Client: The target is the fluoroacetyl-CoA-specific thioesterase-like domain-containing protein: MEPGMTHTMSMTVEPQMTASSMKSGALAVFATPIMIAMMENVCMECVAPSLPEGQSTVGTLVNVTHEAPTPVGAEVRFSCTLREVDRRRLVFDVVAEDGMGVIGRGIHERFIVDSEKFEQKCRERGM

The starting nanobody is: QVQLQESGGGSVQAGGSLRLSCVASGSSISDYQMDWYRQAPGKQRELVAGILIGGIRFYGDFVKGRFTISRDNAKNTVYLQMDSLKPEDTAVYYCAAVDKKILGLGKHYWGHGTQVTVSS

Predicted structure:
Amino acid sequence: MEPGMTHTMSMTVEPQMTASSMKSGALAVFATPIMIAMMENVCMECVAPSLPEGQSTVGTLVNVTHEAPTPVGAEVRFSCTLREVDRRRLVFDVVAEDGMGVIGRGIHERFIVDSEKFEQKCRERGM
Amino acid sequence: QVQLQESGGGSVQAGGSLRLSCVASGSSISDYQMDWYRQAPGKQRELVAGILIGGIRFYGDFVKGRFTISRDNAKNTVYLQMDSLKPEDTAVYYCAAVDKKILGLGKHYWGHGTQVTVSS
């Protein structure tokens, strides 16, 4: 994997995906937590095919703005660009867009881990 | 650990339809994000569609409304309905289960793939 890699995916906003339905706000518009989840997902999937077997990434930073409301029924496109690879640290530029333009953007960071070792350390935490 | 078996591939003429199935064993698919990927000869594997644990569906740009992902938790099966098929859809199609339970860890479990061939 190398800087400059890109990935894109799209979804349609459904009634259960609104701020009011997610209890993250009072309005029936595309919920910020779902936008963030999809921003993470597009970044994760961008690099997953390039990882050796047994490796995965975990999210370590989300620094994004949600800049415009999107109604139920609208399509949202998520895109990312892998900006930096520093050993196991990955830095992405991420953008969400609807039919009217950019609705959110910012930075997402992920860290490459050995999947089984990471899971084992999580299970052992607090023991 | 979840194990995945794809089926439903085959040969079809352009404009036709196919329905792929991915049967899971060892775990419930309701606990995973489920994806379909494809890989054509000489190309990198690319996302076709996915469905999150909560049911949110997403698609690669090339799909353009032609494919639909769904799942049936009672049958522990994920489907890819492929309509309006084109020769450029010719590829091996892979099912994947993505375990995100720990800090969004995207651990992928891959199926073995099923061949789809679309002739003009």

Consultant: All the structures and binding effects here are computed predictions, not measurements.

Client: Numbering each chain sequentially, take the binder mutation p.Asp35Glu. True or false: it strengthens binding.

Consultant: False; predicted binding is essentially unchanged. Asp35, in the binder's CDR1 loop, lies near the target's Glu45, and glutamate keeps those negative charges together. The starting design remains the reference, our best so far.

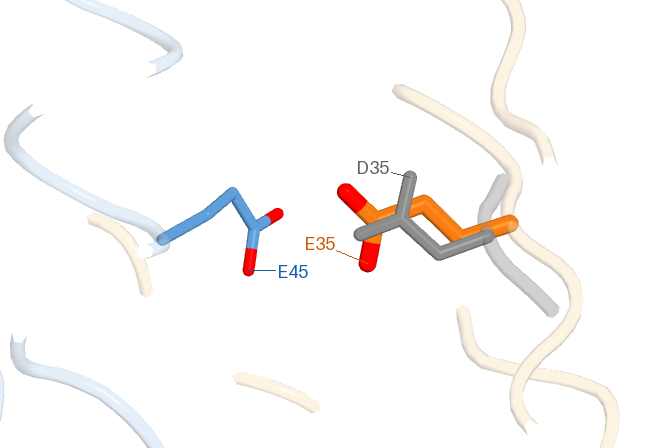
The p.Asp35Glu site beside target Glu45, with the old side chain gray, the new one orange and target residues blue. The close-ups each come from a single predicted structure, whose polar contacts are dashed; the text goes by what most predictions agree on, which may be fewer bonds.

Client: Is the p.Gly104Arg variant a poorer binder than the reference?

Consultant: Yes, it is predicted to be poorer. The backbone of Gly104, in CDR3, hydrogen-bonds to target Arg110. The variant has no reliable pose, so I can only infer that a bulky side chain fits badly here.

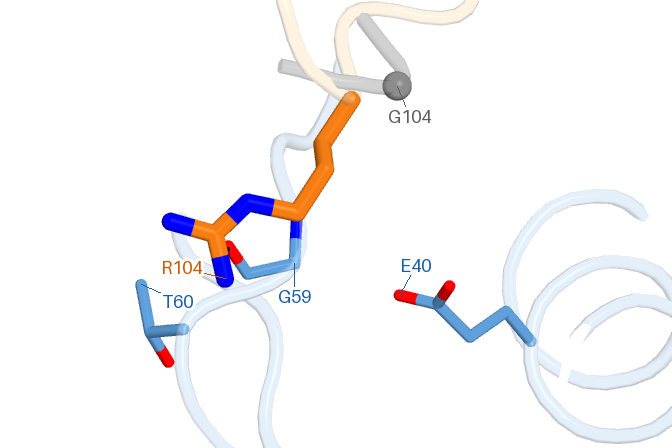
The p.Gly104Arg site with target Glu40, Gly59 and Thr60.

Client: What's the binding outcome of p.Gln33His?

Consultant: A large predicted reduction. Gln33, in CDR1, hydrogen-bonds to target Asn41 and Glu45. With histidine the binder cannot be placed with confidence; perhaps a ring cannot reproduce the geometry of glutamine's flexible side chain.

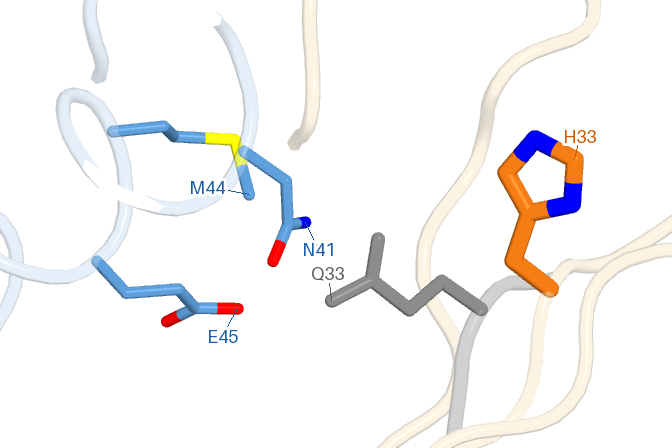
The p.Gln33His site with target Asn41, Met44 and Glu45.

Client: Rank p.Gln33Asp against the reference: which binds more strongly?

Consultant: The reference, by a wide predicted margin. The variant's pose is uncertain, but aspartate is shorter than glutamine, lacks its amide hydrogen-bond donor and would bring another negative charge toward target Glu45.

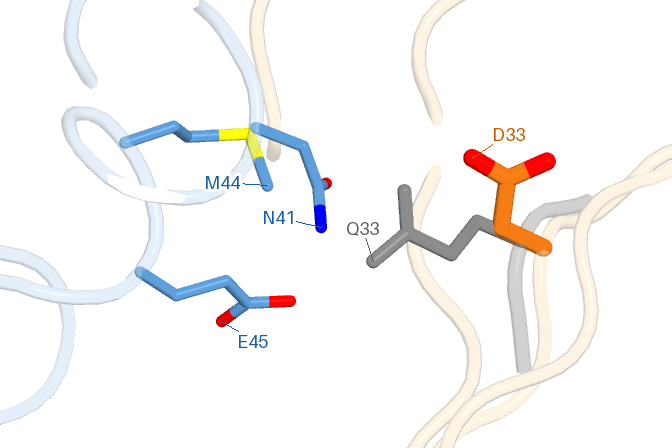
The p.Gln33Asp site with target Asn41, Met44 and Glu45.

Client: What's p.Lys107Leu likely to do to binding?

Consultant: It is expected to diminish it. Lys107, in CDR3, rests against target Ser115 and forms a salt bridge with target Glu119. Leucine cannot pair charges, which may explain the loss, although no dependable structure emerges.

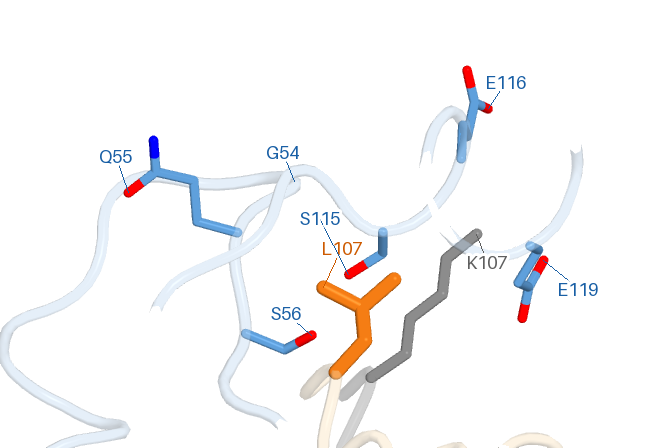
The p.Lys107Leu site with target residues including Ser115, Glu116 and Glu119.

Client: True or false: p.Asp35Asn strengthens binding.

Consultant: True, predicted binding improves, and this variant becomes the reference. Asn35 hydrogen-bonds to target Glu45, while the binder's Gln33 gives up its own bond to that residue. Since glutamate at 35 makes no difference, the benefit probably comes from replacing a repelling acid with a neutral hydrogen-bond donor.

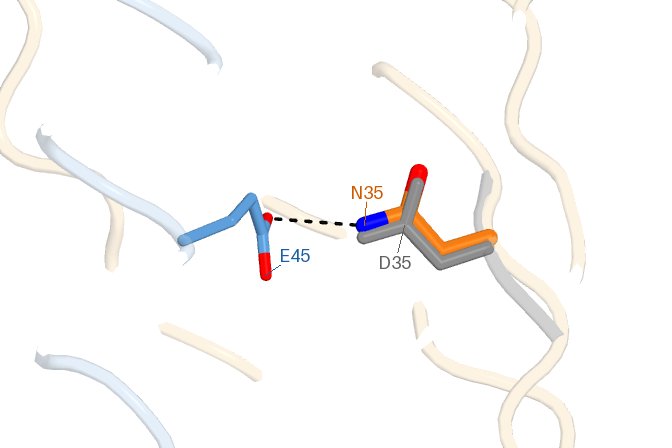
The p.Asp35Asn site with target Glu45.

Client: Is the p.Gly104Pro variant a poorer binder than this reference?

Consultant: Yes, it is computed to be poorer. Proline lies against target Val58 and Gly59, but the backbone bond to target Arg110 disappears. Elsewhere, binder Asp61 trades its hydrogen bond with target Thr8 for simple packing. With arginine also unfavorable, position 104 seems to need glycine's small size or backbone freedom.

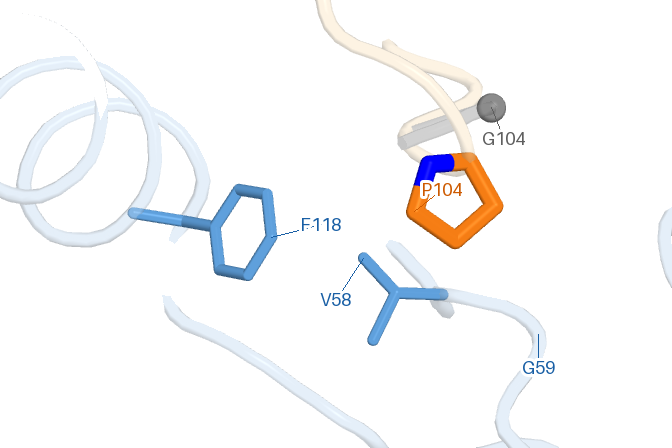
The p.Gly104Pro site with target Val58, Gly59 and Phe118.

Client: What's the binding outcome of p.Asp99Ser?

Consultant: No meaningful shift is predicted, so Asp99 stays. This CDR3 acid sits near target Glu119, whereas serine makes no lasting contact. The binder's Lys100 gains a hydrogen bond to target Asn41, and its Phe58 loses contact with that residue. Removing a like-charge pairing evidently does not always pay.

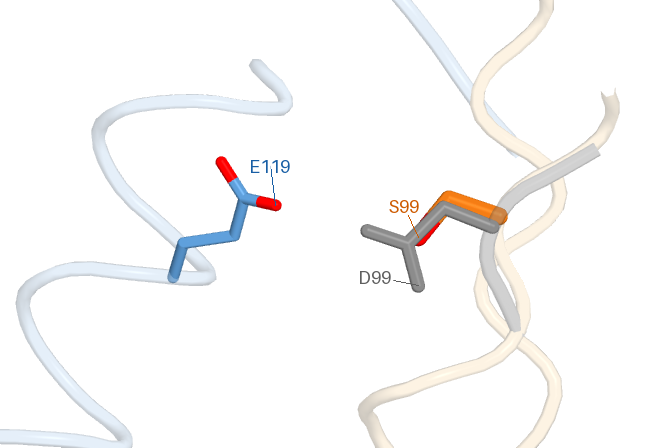
The p.Asp99Ser site with target Glu119.

Client: How does p.Ile56Asn rank against the reference?

Consultant: The reference is predicted to bind far more strongly. Ile56, in CDR2, nestles against target Met11, Met17 and Ile34. The variant finds no convincing pose, plausibly because a polar amide is a poor partner for this hydrophobic patch.

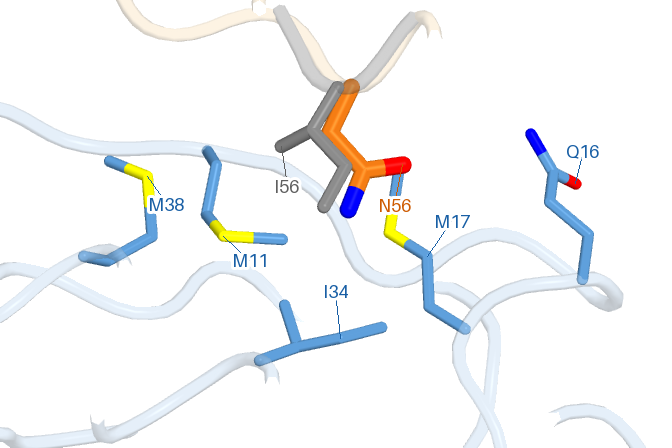
The p.Ile56Asn variant laid onto the earlier design's pose, with target residues including Met11, Met17 and Ile34.

Client: What's p.Ile102Val likely to do to binding?

Consultant: Likely nothing, by the predictions, so Ile102 stays. This CDR3 residue touches target Phe118, Glu119 and Cys122. The smaller valine loses Glu119 but keeps both hydrophobic partners, which appears sufficient. Binder Asp61 again shifts from hydrogen bonding to packing at target Thr8.

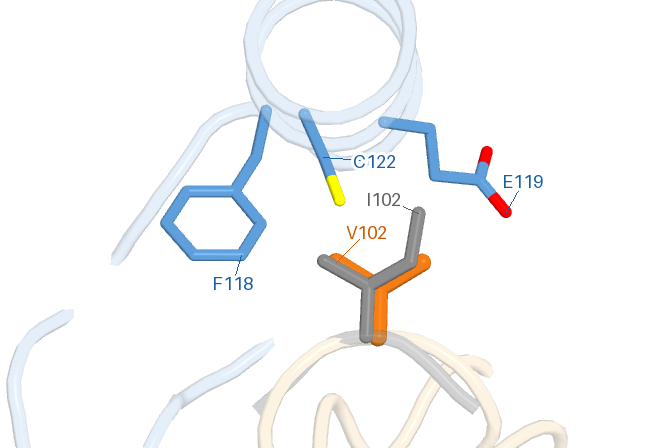
The p.Ile102Val site with target Phe118, Glu119 and Cys122.

Client: True or false: p.Lys107Arg strengthens binding.

Consultant: True, modelled binding improves, and Arg107 joins Asn35 in the reference. Arginine keeps the contact with target Ser115 and the salt bridge to Glu119, and adds packing and a salt bridge with target Glu116. Its longer reach and broad charged tip probably let it engage both acids on this helix.

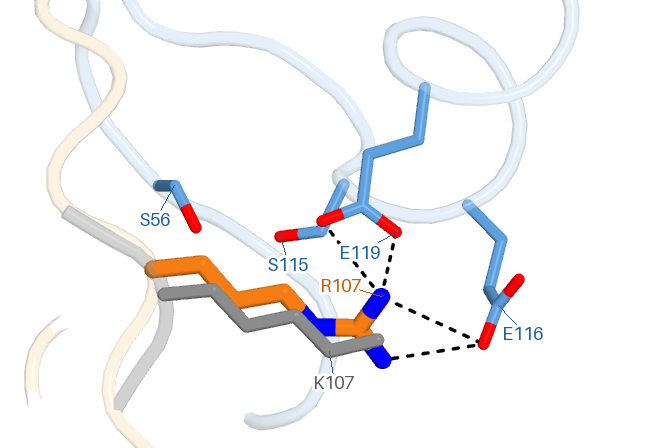
The p.Lys107Arg site with target Ser56, Ser115, Glu116 and Glu119.

Client: Is the p.Leu105Phe variant a poorer binder than the reference?

Consultant: No, it is predicted to be a much better binder, and it becomes the reference. Leu105, in CDR3, contacts target Ser56, Phe118 and Glu119. Phenylalanine keeps these and also reaches target Val58, Val113 and Ser115, while binder Gly104 gains a backbone hydrogen bond with target Gly59. The larger ring seems to fill the space between strands and helix better, perhaps settling the neighboring backbone too.

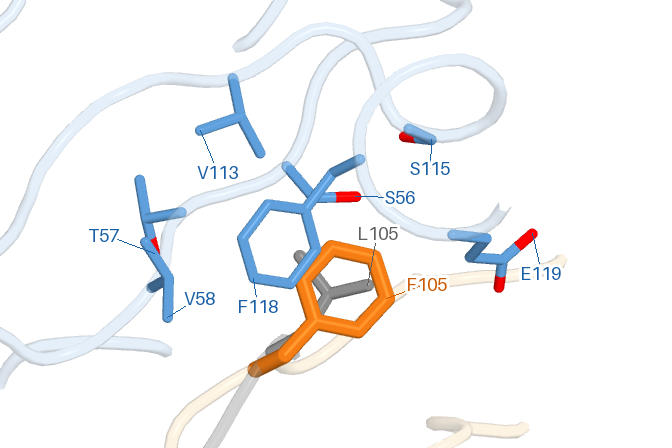
The p.Leu105Phe site with target residues including Ser56, Val58, Val113 and Phe118.

Client: What's the binding outcome of p.Gly106Pro?

Consultant: A steep predicted reduction. Gly106, in CDR3, hydrogen-bonds backbone to backbone with Thr57 in a target strand. The variant's placement is unresolved, but proline has no backbone NH and restricts the loop's shape, either of which could break that pairing.

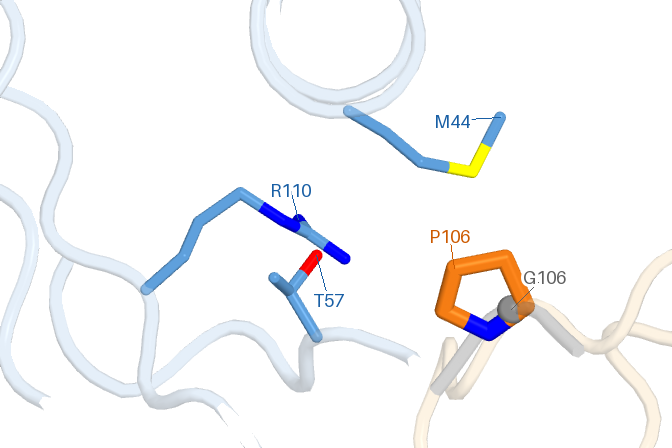
The p.Gly106Pro site with target Met44, Thr57 and Arg110.

Client: Rank p.Gln33Val against the reference: which is stronger?

Consultant: The reference is computed to be far stronger. Valine loses the hydrogen bond to target Asn41 and finds no stable partner. New contacts elsewhere do not compensate: binder Leu47 meets target Met9, and binder Arg57 and Lys100 form salt bridges with target Glu14 and Glu40, respectively. Together with histidine and aspartate, this suggests that both glutamine's length and its amide matter.

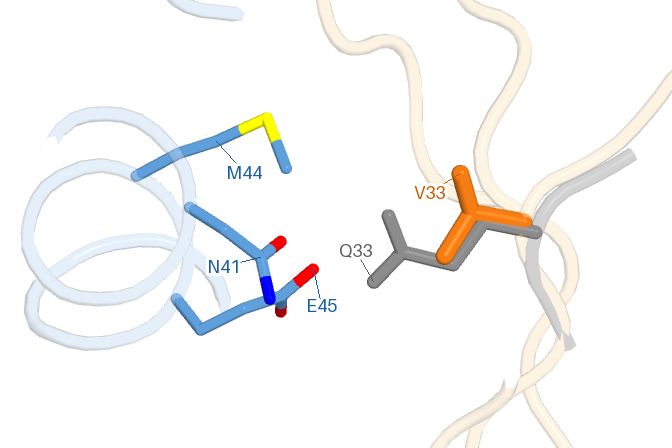
The p.Gln33Val site with target Asn41, Met44 and Glu45.

Client: What's p.Arg107Lys likely to do to binding?

Consultant: Likely diminish it, according to the predictions. Lysine holds on to target Ser115 and Glu119 but loses Glu116. Binder Leu47, Asp61 and Trp110 pick up contacts with target Met9, Arg77 and Pro49, respectively, without making up the difference. Arginine's advantage therefore persists with Phe105 present.

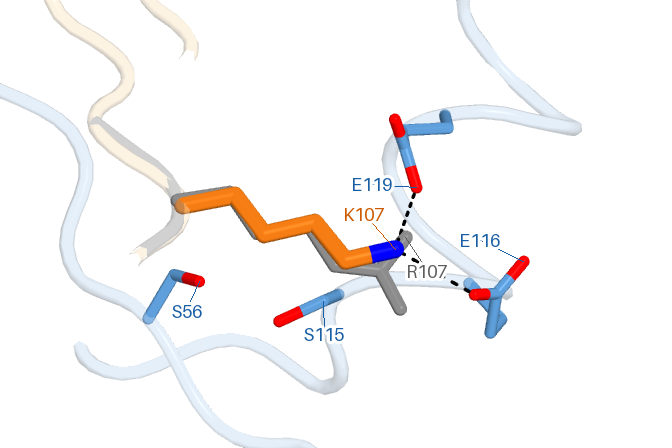
The p.Arg107Lys site with target Ser56, Ser115, Glu116 and Glu119.

Client: True or false: p.Tyr109Lys strengthens binding.

Consultant: False; predicted binding gets weaker. Tyr109, in CDR3, only grazes target Glu119, and lysine forms no persistent contact despite its complementary charge. The binder's Leu47 and Arg57 gain contacts with target Met9 and Glu14, but its Gly106 loses the backbone bond to target Thr57. Tyrosine may support the loop's shape; its direct target contact explains little.

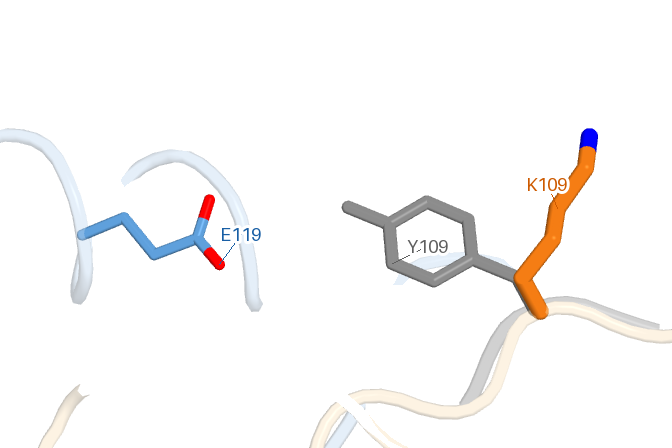
The p.Tyr109Lys site with target Glu119.

Client: Is the p.Arg107Leu variant a poorer binder than the reference?

Consultant: Yes, it is predicted to be far poorer. Leucine still touches target Ser115, but the salt bridges to Glu116 and Glu119 vanish. Binder Ile102 also loses target Glu119, and binder Gly104 its bond to target Gly59, although binder Arg57 gains a salt bridge to target Glu14. As with the earlier leucine here, the missing positive charge is the probable cause.

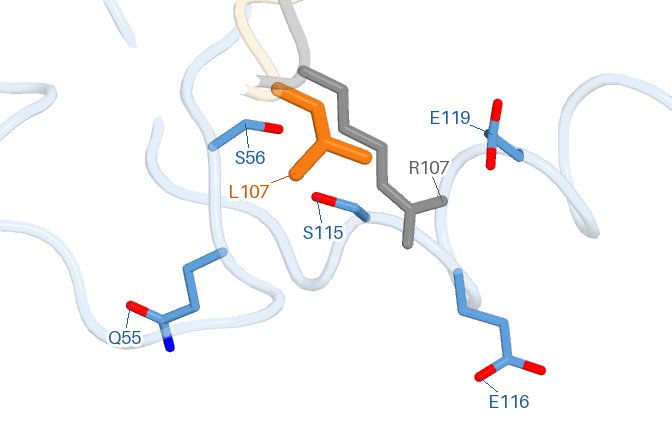
The p.Arg107Leu site with target residues including Ser115, Glu116 and Glu119.

Client: Which design comes out best overall?

Consultant: The one carrying p.Asp35Asn, p.Leu105Phe and p.Lys107Arg. It is predicted to bind far better than the starting nanobody, and its interface is modelled with confidence.

Its sequence is: QVQLQESGGGSVQAGGSLRLSCVASGSSISDYQMNWYRQAPGKQRELVAGILIGGIRFYGDFVKGRFTISRDNAKNTVYLQMDSLKPEDTAVYYCAAVDKKILGFGRHYWGHGTQVTVSS

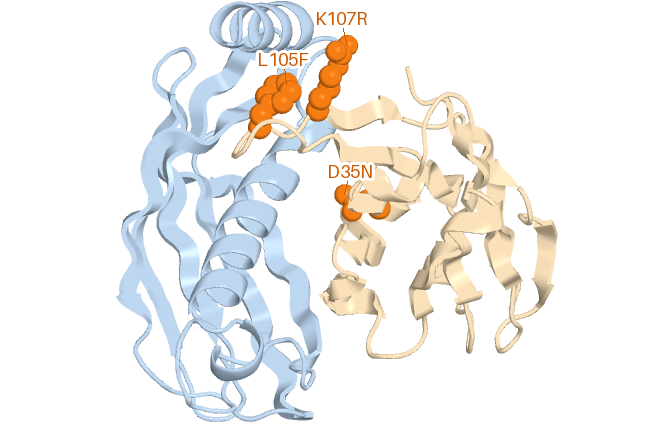
The whole final complex, with the target pale blue, the binder pale orange and the side chains that differ from the start as orange spheres.

Client: So what does this target want from a binder?

Consultant: In CDR3, the predictions favor a large hydrophobic ring, Phe105, against target Val58, Val113 and Phe118, and a positive charge at 107, preferably arginine, facing target Glu116 and Glu119. They favor glycine at 104 and 106, where the binder's backbone pairs with a target strand, and keeping Tyr109. Position 102 accepts isoleucine or valine, and 99 aspartate or serine.

In CDR1 they favor neutral amides: Gln33 for target Asn41, and Asn35 for target Glu45, which also receives hydrogen bonds from binder Tyr37 and His108. In CDR2 they favor hydrophobic Ile56 on the target's methionine-rich patch.

They argue against an acid at binder position 35, replacing Gln33, a polar residue like asparagine at 56, proline at either of those glycines, arginine at 104, and losing the charge at 107.